The target is an MmcQ/YjbR family DNA-binding protein from the Terrabacteria group.

Target sequence: MNTAEADAYLRAKPGAEKDLKAEWEWWRYLVGGKMFAAEFTVGPEHKEPYKGRRLLTLKCDPAWAEALRAEFPDAVYPGFYMDKRNWVSIDLDADVVDGLLMELCDHSYELVFSKLTKKLQREIAAAAGQTSSDF

Starting nanobody, numbered sequentially along the chain: EVQLVESGGGVVQPGGSLRLSCAASGSIFERYFSYWYRQAAGIERELIATIDTDEFALYVDSVKGRFTISRDNSENTMYLQMNSLRAEDTGLYYCAAGKDFFDDDADYWGQGTLVTVSS

A model of the two together, with the target as the first chain:
């Protein structure tokens, strides 16, 4: 899945908002004001394991994150500039199948959305239903 | 409650150097992202340097190559070494600490230390 496809998939999530931390060139994807994804290209001047990589950073269950890093050691890394236990960074130029990347995006969104207040969850769902009612 | 206290600010000529210190009242720099912000008169406070728990440092372009963030966990202290200072570096410098780099608010803030660069 290329950058444009990942961007479209993340932005399609109910209540998703995208912003840019301009001085850092970090793109963030938020729901209810909480980040569930970030995109950042690490410059070639930085050290391994992140050097030169185009990263999509996602929240992930710690046990699954550990398994993903073990299975995909050249594509899945501890979250760059995030809590290393609860976040992973995925090299978008690595050979990660689209189905898995979509599943990880869904998982991250669900982890963040489920921690929002119930009031906010209902407000987001109501707004998405209004958009869907445009059928 | 953890407190952060900055020190090392002062008046210096252009091209000079200063070393800022940020002392924590508890052991937080091992578990938190550490930040230096600066605020010039009349503008919003800006994040200028950060260091993660694995000691990856990031800087805004305006300070790259001139400023170095570091920490000493045994002393519960973070530092900002500022070299080749310019007039535009004048401002109030804050240290801060937080759980995530991407959060808009840090969990802990210092009071600020004033740096004045003038001839």

Every structure and outcome described here is computed, and none rests on a binding measurement.

The predicted effect of Phe33Tyr/Asp52Ala/Phe102Val on the nanobody's binding is unfavorable, so the starting design remains the current lead. In that design, binder Asp52 forms a salt bridge with target Lys84, and Phe102 in CDR3 lies against target Trp26, Arg28, Met35, Ala38 and Met82. The variant yields no reliable pose, and no single substitution can be blamed.

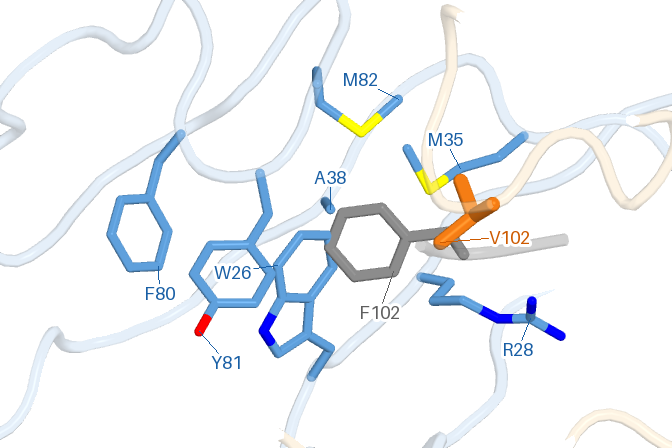
Phe102Val is shown with target Trp26, Arg28, Met35 and Met82, with the old side chain gray, the new one orange and target residues blue. The close-ups each come from a single predicted structure, whose polar contacts are dashed; a bond that most other predictions lack is treated as absent in the text.

With Ser34Leu/Asp52Ala/Phe56Thr, predicted binding improves, and the variant becomes the current lead. In CDR2, Ala52 gives up the salt bridge but still touches target Tyr81, while Thr56 keeps target Tyr81 and exchanges target Lys47 and Tyr50 for Phe80. Binder Asp54 now reaches target Lys84, and position 34 makes no stable contact before or after. Smaller side chains may let CDR2 settle differently around the target's aromatic rings.

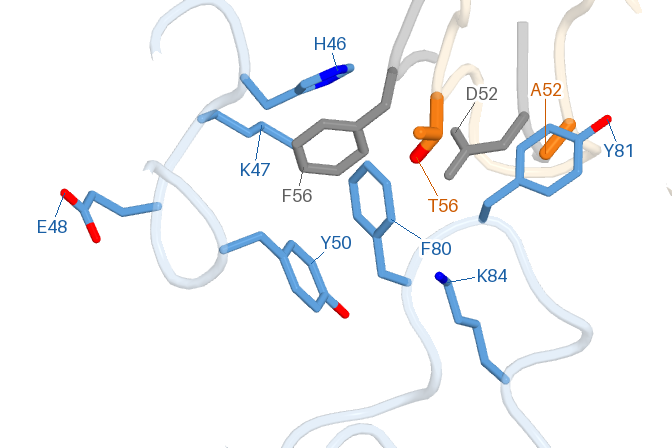
Phe56Thr and Asp52Ala appear beside target Tyr50, Phe80, Tyr81 and Lys84.

Modelling of Leu58Phe/Phe102Tyr places it far below the current lead. In the lead, binder Leu58 sits among target Trp24, Phe80 and Tyr81, and binder Phe102 now meets target Lys21, Trp24, Trp26 and Tyr81. Both substitutions add bulk, so crowding is plausible, although no dependable pose confirms it.

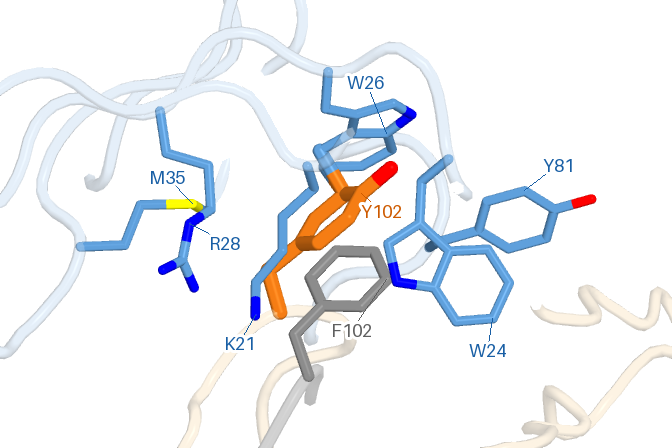
Phe102Tyr is drawn with target Lys21, Trp24, Trp26 and Tyr81.

Leu58Val/Phe101Gly amounts to a predicted setback. Glycine removes the CDR3 ring that rests on target Met35, Tyr81, Met82 and Trp87, and valine shortens the side chain facing target Trp24. Lost packing and a looser loop are possible causes, but the variant's placement is uncertain.

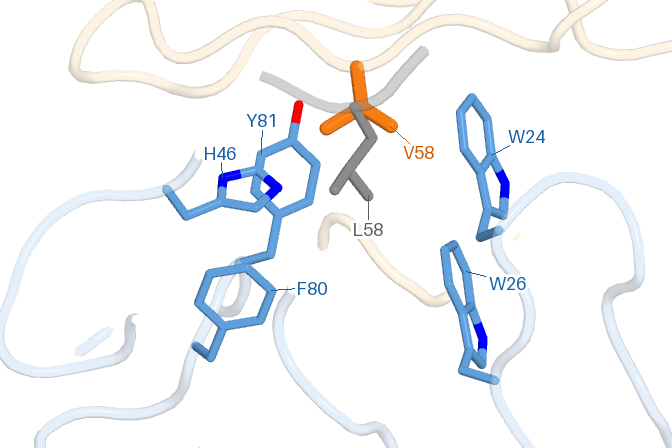
Leu58Val is shown near target Trp24, Phe80 and Tyr81.

The computed effect of Thr50Lys/Asp100His is strongly unfavorable for binding. Binder Thr50 contacts target Trp24 and hydrogen-bonds to target Tyr81, whereas binder Asp100 only grazes target Lys34. No reliable complex emerges, but a long, charged lysine seems ill suited to threonine's place between two rings.

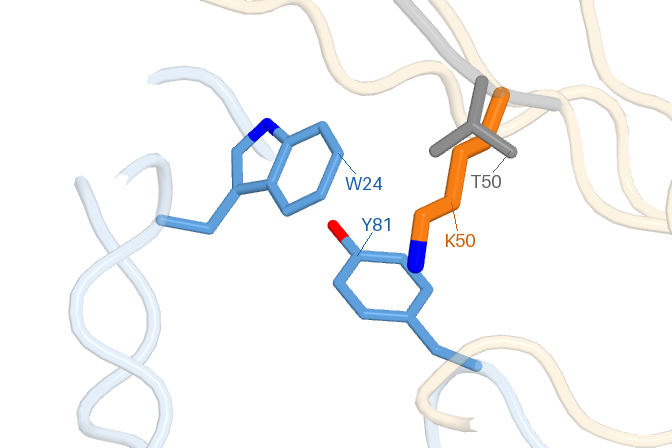
Thr50Lys appears with target Trp24 and Tyr81.

For Phe33Tyr/Ala57Ser, binding is predicted to improve on the current lead, and both substitutions are carried forward. In CDR1, Phe33 touches only target Tyr81. Tyrosine keeps that contact, adds target Met82 and hydrogen-bonds to the backbone of target Asp83. Binder position 57 merely brushes target His46 either way, making tyrosine the likelier contributor, though it is not tested alone.

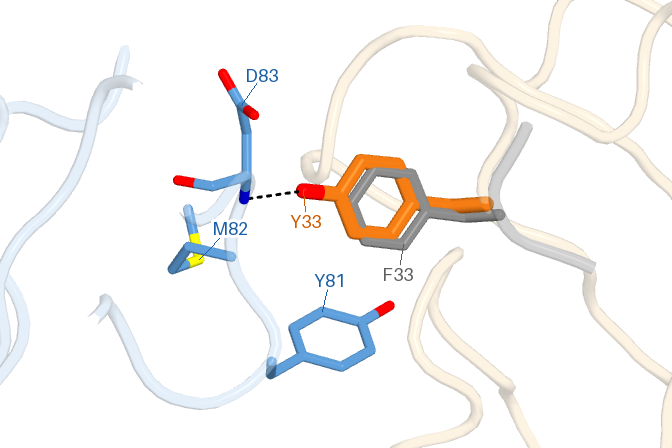
Phe33Tyr is drawn beside target Tyr81, Met82 and Asp83.

Modelling of Phe101Pro/Phe102Leu puts it about level with the current lead, which is retained. Proline keeps only target Met82 from the phenylalanine's contacts. Position 102 moves from target Lys34 and Met35, its partners in this lead, to target Trp24, Trp26 and Tyr81, with a backbone hydrogen bond to target Arg28. Binder Asp104 gains a salt bridge to that arginine but approaches the like charge of target Asp19, so gains and losses may cancel.

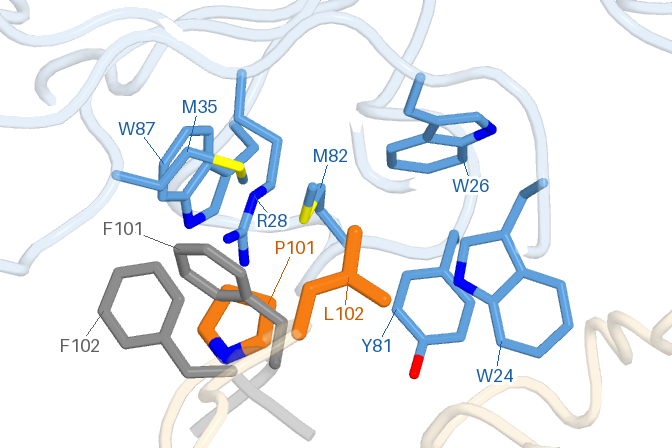
Phe101Pro and Phe102Leu are shown with target Trp24, Trp26, Arg28 and Met82.

Asp54Asn/Phe102Leu is a large predicted setback. Asn54 still touches target Lys84 but lacks the charge for the salt bridge that Asp54 makes in the lead. Leu102 keeps target Met35, loses target Lys34 and gains a backbone hydrogen bond to target Arg28. Either substitution could contribute.

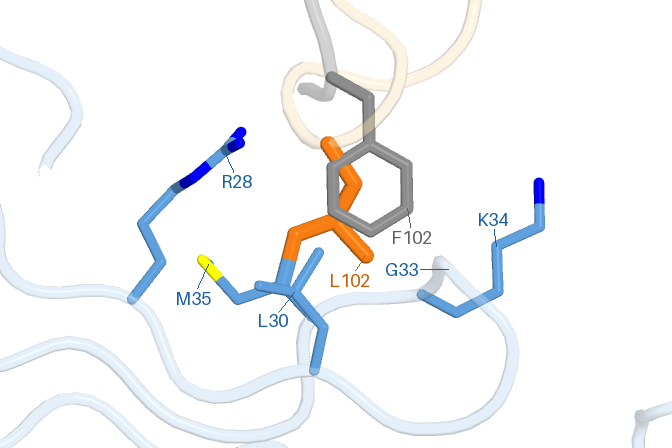
Phe102Leu appears near target Arg28, Lys34 and Met35.

The expected effect of Ser57Gln/Phe102Val on binding is unfavorable. Gln57, like serine, hardly reaches target His46, while Val102 retains target Met35 and trades target Lys34 for Trp87. These contacts do not explain the decline.

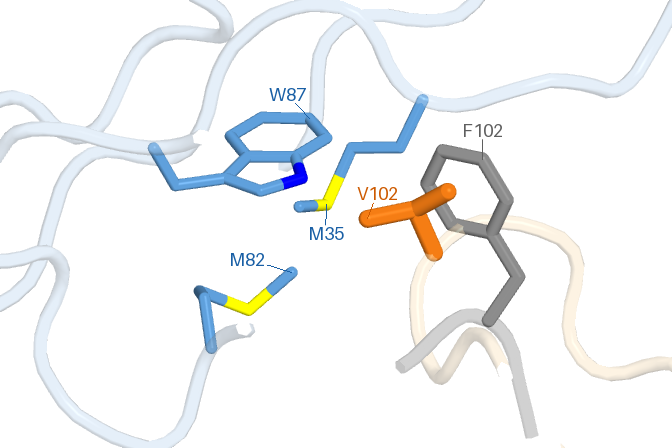
Phe102Val is shown with target Met35, Met82 and Trp87, with the old binder laid onto the new pose.

With Thr56Tyr/Leu58Tyr, predicted binding is much weaker than in the current lead. Both original residues lie on target Phe80 and Tyr81, and the leucine also meets target Trp24 and Trp26. Two added rings may overfill this aromatic surface, though the variant cannot be placed with confidence.

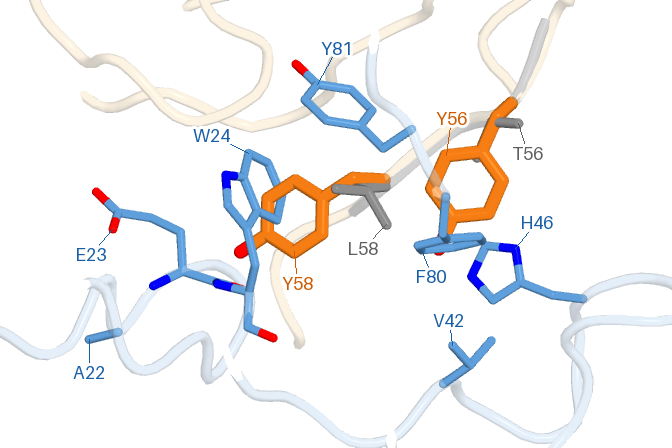
Thr56Tyr and Leu58Tyr are laid onto the earlier design's pose beside target Trp24, Phe80 and Tyr81.

Modelling of Leu58Asp/Phe101Gln ranks it far below the current lead. Two hydrophobic side chains, which share target Tyr81 and reach its aromatic neighbors, become polar. No trustworthy pose results, but burying a carboxylate and an amide there would probably cost hydration with little compensation.

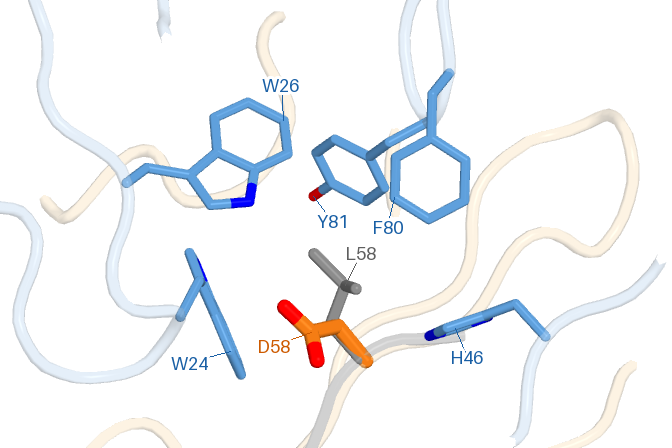
Leu58Asp is laid onto the earlier design's pose among target Trp24, Trp26, Phe80 and Tyr81.

Thr50Trp/Asp103Ile represents a major predicted setback. Binder Asp103 has no consistent partner in the lead, whereas replacing Thr50 removes a small hydrogen-bonding side chain beside target Tyr81. Tryptophan, like lysine, may be too large here, although the variant's contacts are unresolved.

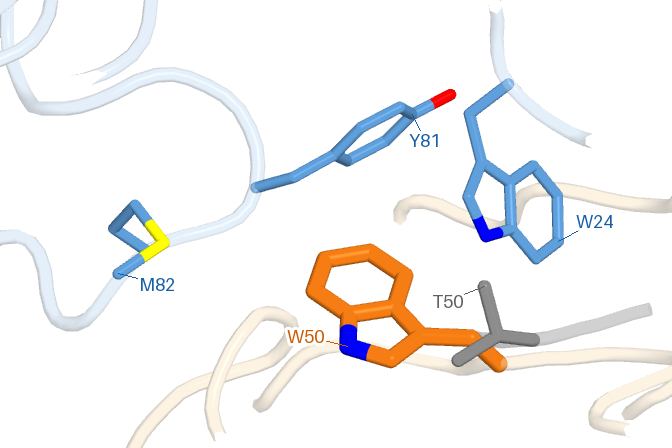
Thr50Trp is drawn with target Trp24, Tyr81 and Met82.

The predicted effect of Tyr33Arg/Tyr35Leu/Asp54Asn is strongly unfavorable for binding. Arg33 loses target Met82 and the hydrogen bond to target Asp83, and scarcely touches target Tyr81. Leu35 loses a marginal contact with that same ring, and Asn54 again forfeits the salt bridge. New contacts from CDR3 to target Trp87 and Arg28 apparently fail to compensate.

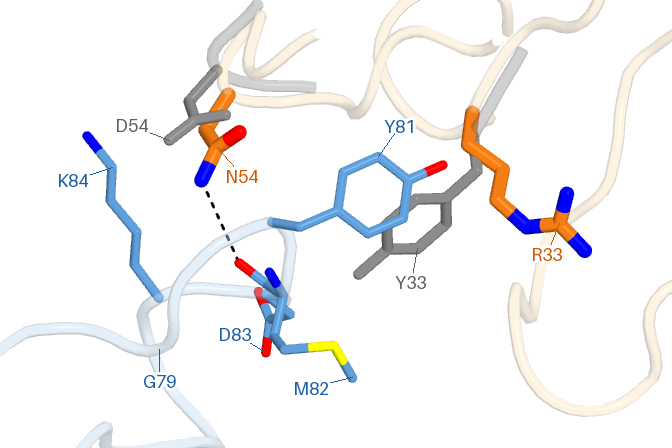
Tyr33Arg and Asp54Asn appear with target Tyr81, Met82, Asp83 and Lys84.

For Tyr33Arg/Tyr35Trp/Leu58Tyr, computed binding weakens sharply relative to the current lead. The variant removes the tyrosine bonded to target Asp83 and enlarges two residues bordering target Tyr81. Without a credible pose, lost contacts cannot be distinguished from crowding.

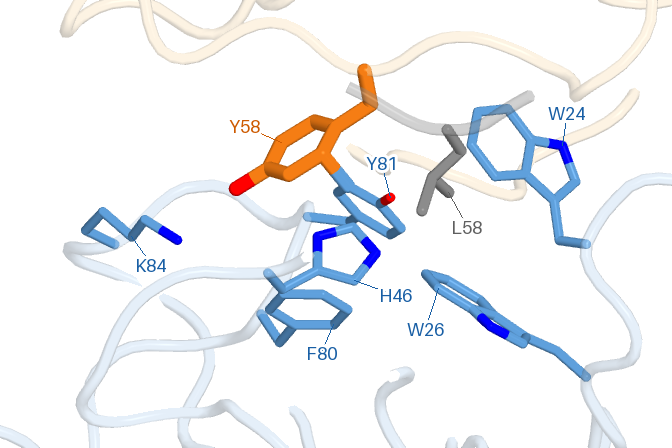
Leu58Tyr is shown among target Trp24, Trp26, Phe80 and Tyr81.

Modelling of Ala52Ser/Phe102Leu places it below the current lead. Ser52 adds a hydrogen bond to the backbone of target Tyr81, but Leu102 only skims target Arg28 and Met35, where phenylalanine rests against target Lys34 and Met35. The lost packing may outweigh the new bond.

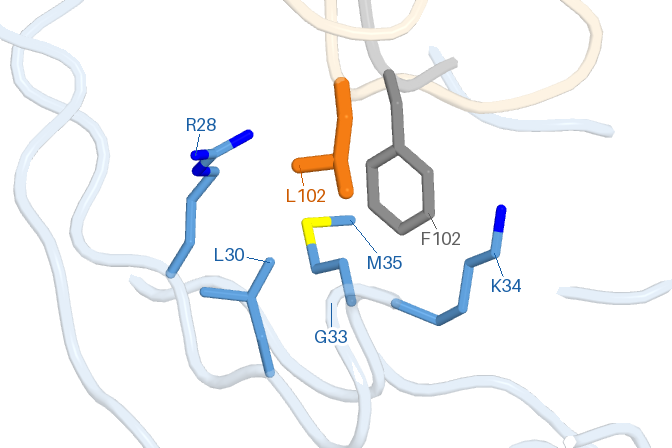
Phe102Leu is drawn beside target Arg28, Lys34 and Met35.

Phe101Pro/Phe102Val is a predicted improvement and becomes the current lead. Pro101 keeps target Tyr81 and Met82, Val102 covers target Met35 and Trp87, both previously touched by Phe101, and binder Asp104 gains a salt bridge to target Arg28. Both earlier Val102 variants retain Phe101 and fare worse, so proline may shape the loop to suit valine, although those variants carry other substitutions too.

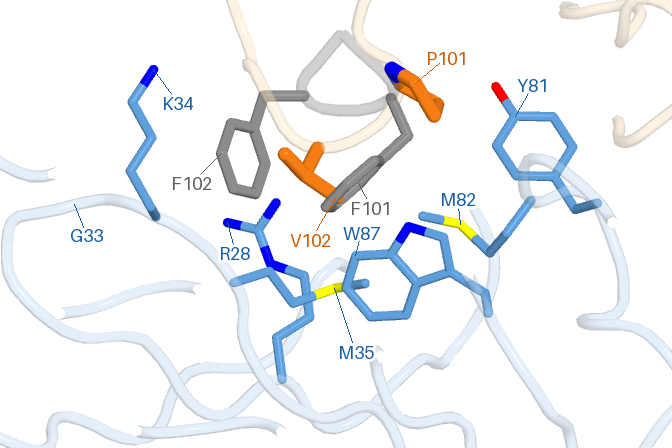
Phe101Pro and Phe102Val appear with target Arg28, Met35, Tyr81, Met82 and Trp87.

The computed effect of Pro101Phe/Val102Leu is strongly unfavorable for binding. The restored phenylalanine touches only target Tyr81 and Met82, as proline does, while Leu102 leaves target Met35 and Trp87 without finding a stable partner. Binder Leu58 also loses target Trp26, so reduced packing is a likely cause.

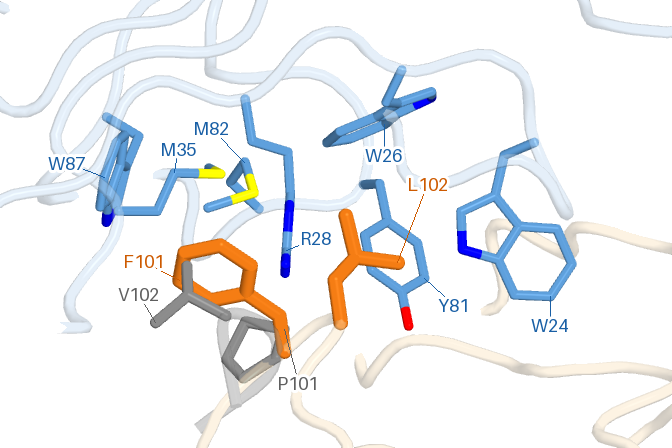
Pro101Phe and Val102Leu are shown with target Met35, Tyr81, Met82 and Trp87, with the old binder laid onto the new pose.

The best design overall carries Phe33Tyr/Ser34Leu/Asp52Ala/Phe56Thr/Ala57Ser/Phe101Pro/Phe102Val. It is predicted to bind far better than the starting nanobody, through a confidently modelled interface.

Final sequence: EVQLVESGGGVVQPGGSLRLSCAASGSIFERYYLYWYRQAAGIERELIATIATDETSLYVDSVKGRFTISRDNSENTMYLQMNSLRAEDTGLYYCAAGKDPVDDDADYWGQGTLVTVSS

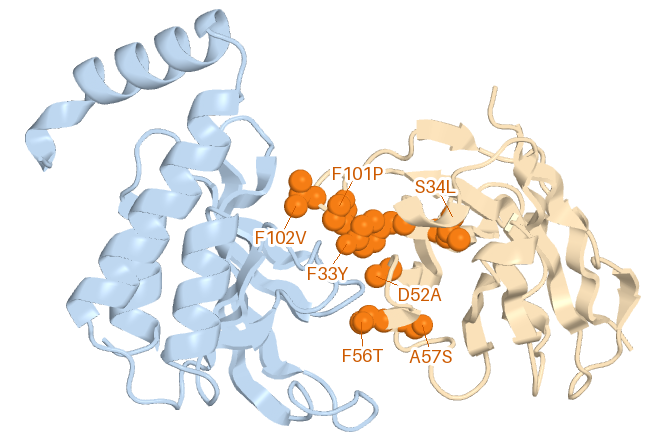
The final complex is shown with the target pale blue, the binder pale orange and the side chains that differ from the start as orange spheres.

The predictions favor a binder that surrounds target Tyr81 with mostly compact side chains. In CDR2 these are a hydrogen-bonding threonine at 50, alanine at 52, threonine at 56 and leucine at 58, which also spans target Trp24, Trp26 and Phe80. Tyrosine at binder position 33 adds ring packing and hydrogen bonds to the target backbone. In CDR3, proline at 101 paired with valine at 102 covers target Met35, Tyr81, Met82 and Trp87. Around this hydrophobic center, binder Asp54 pairs with target Lys84, binder Asp103 with target Lys34, and binder Asp104 with target Lys21 and Arg28.

Because every variant combines substitutions, individual preferences remain inferences. With that limit, the predictions argue against large residues at binder position 50, arginine at 33, loss of the charge at 54, aromatic, shorter or charged replacements at 58, and leucine at 102 alongside Phe101.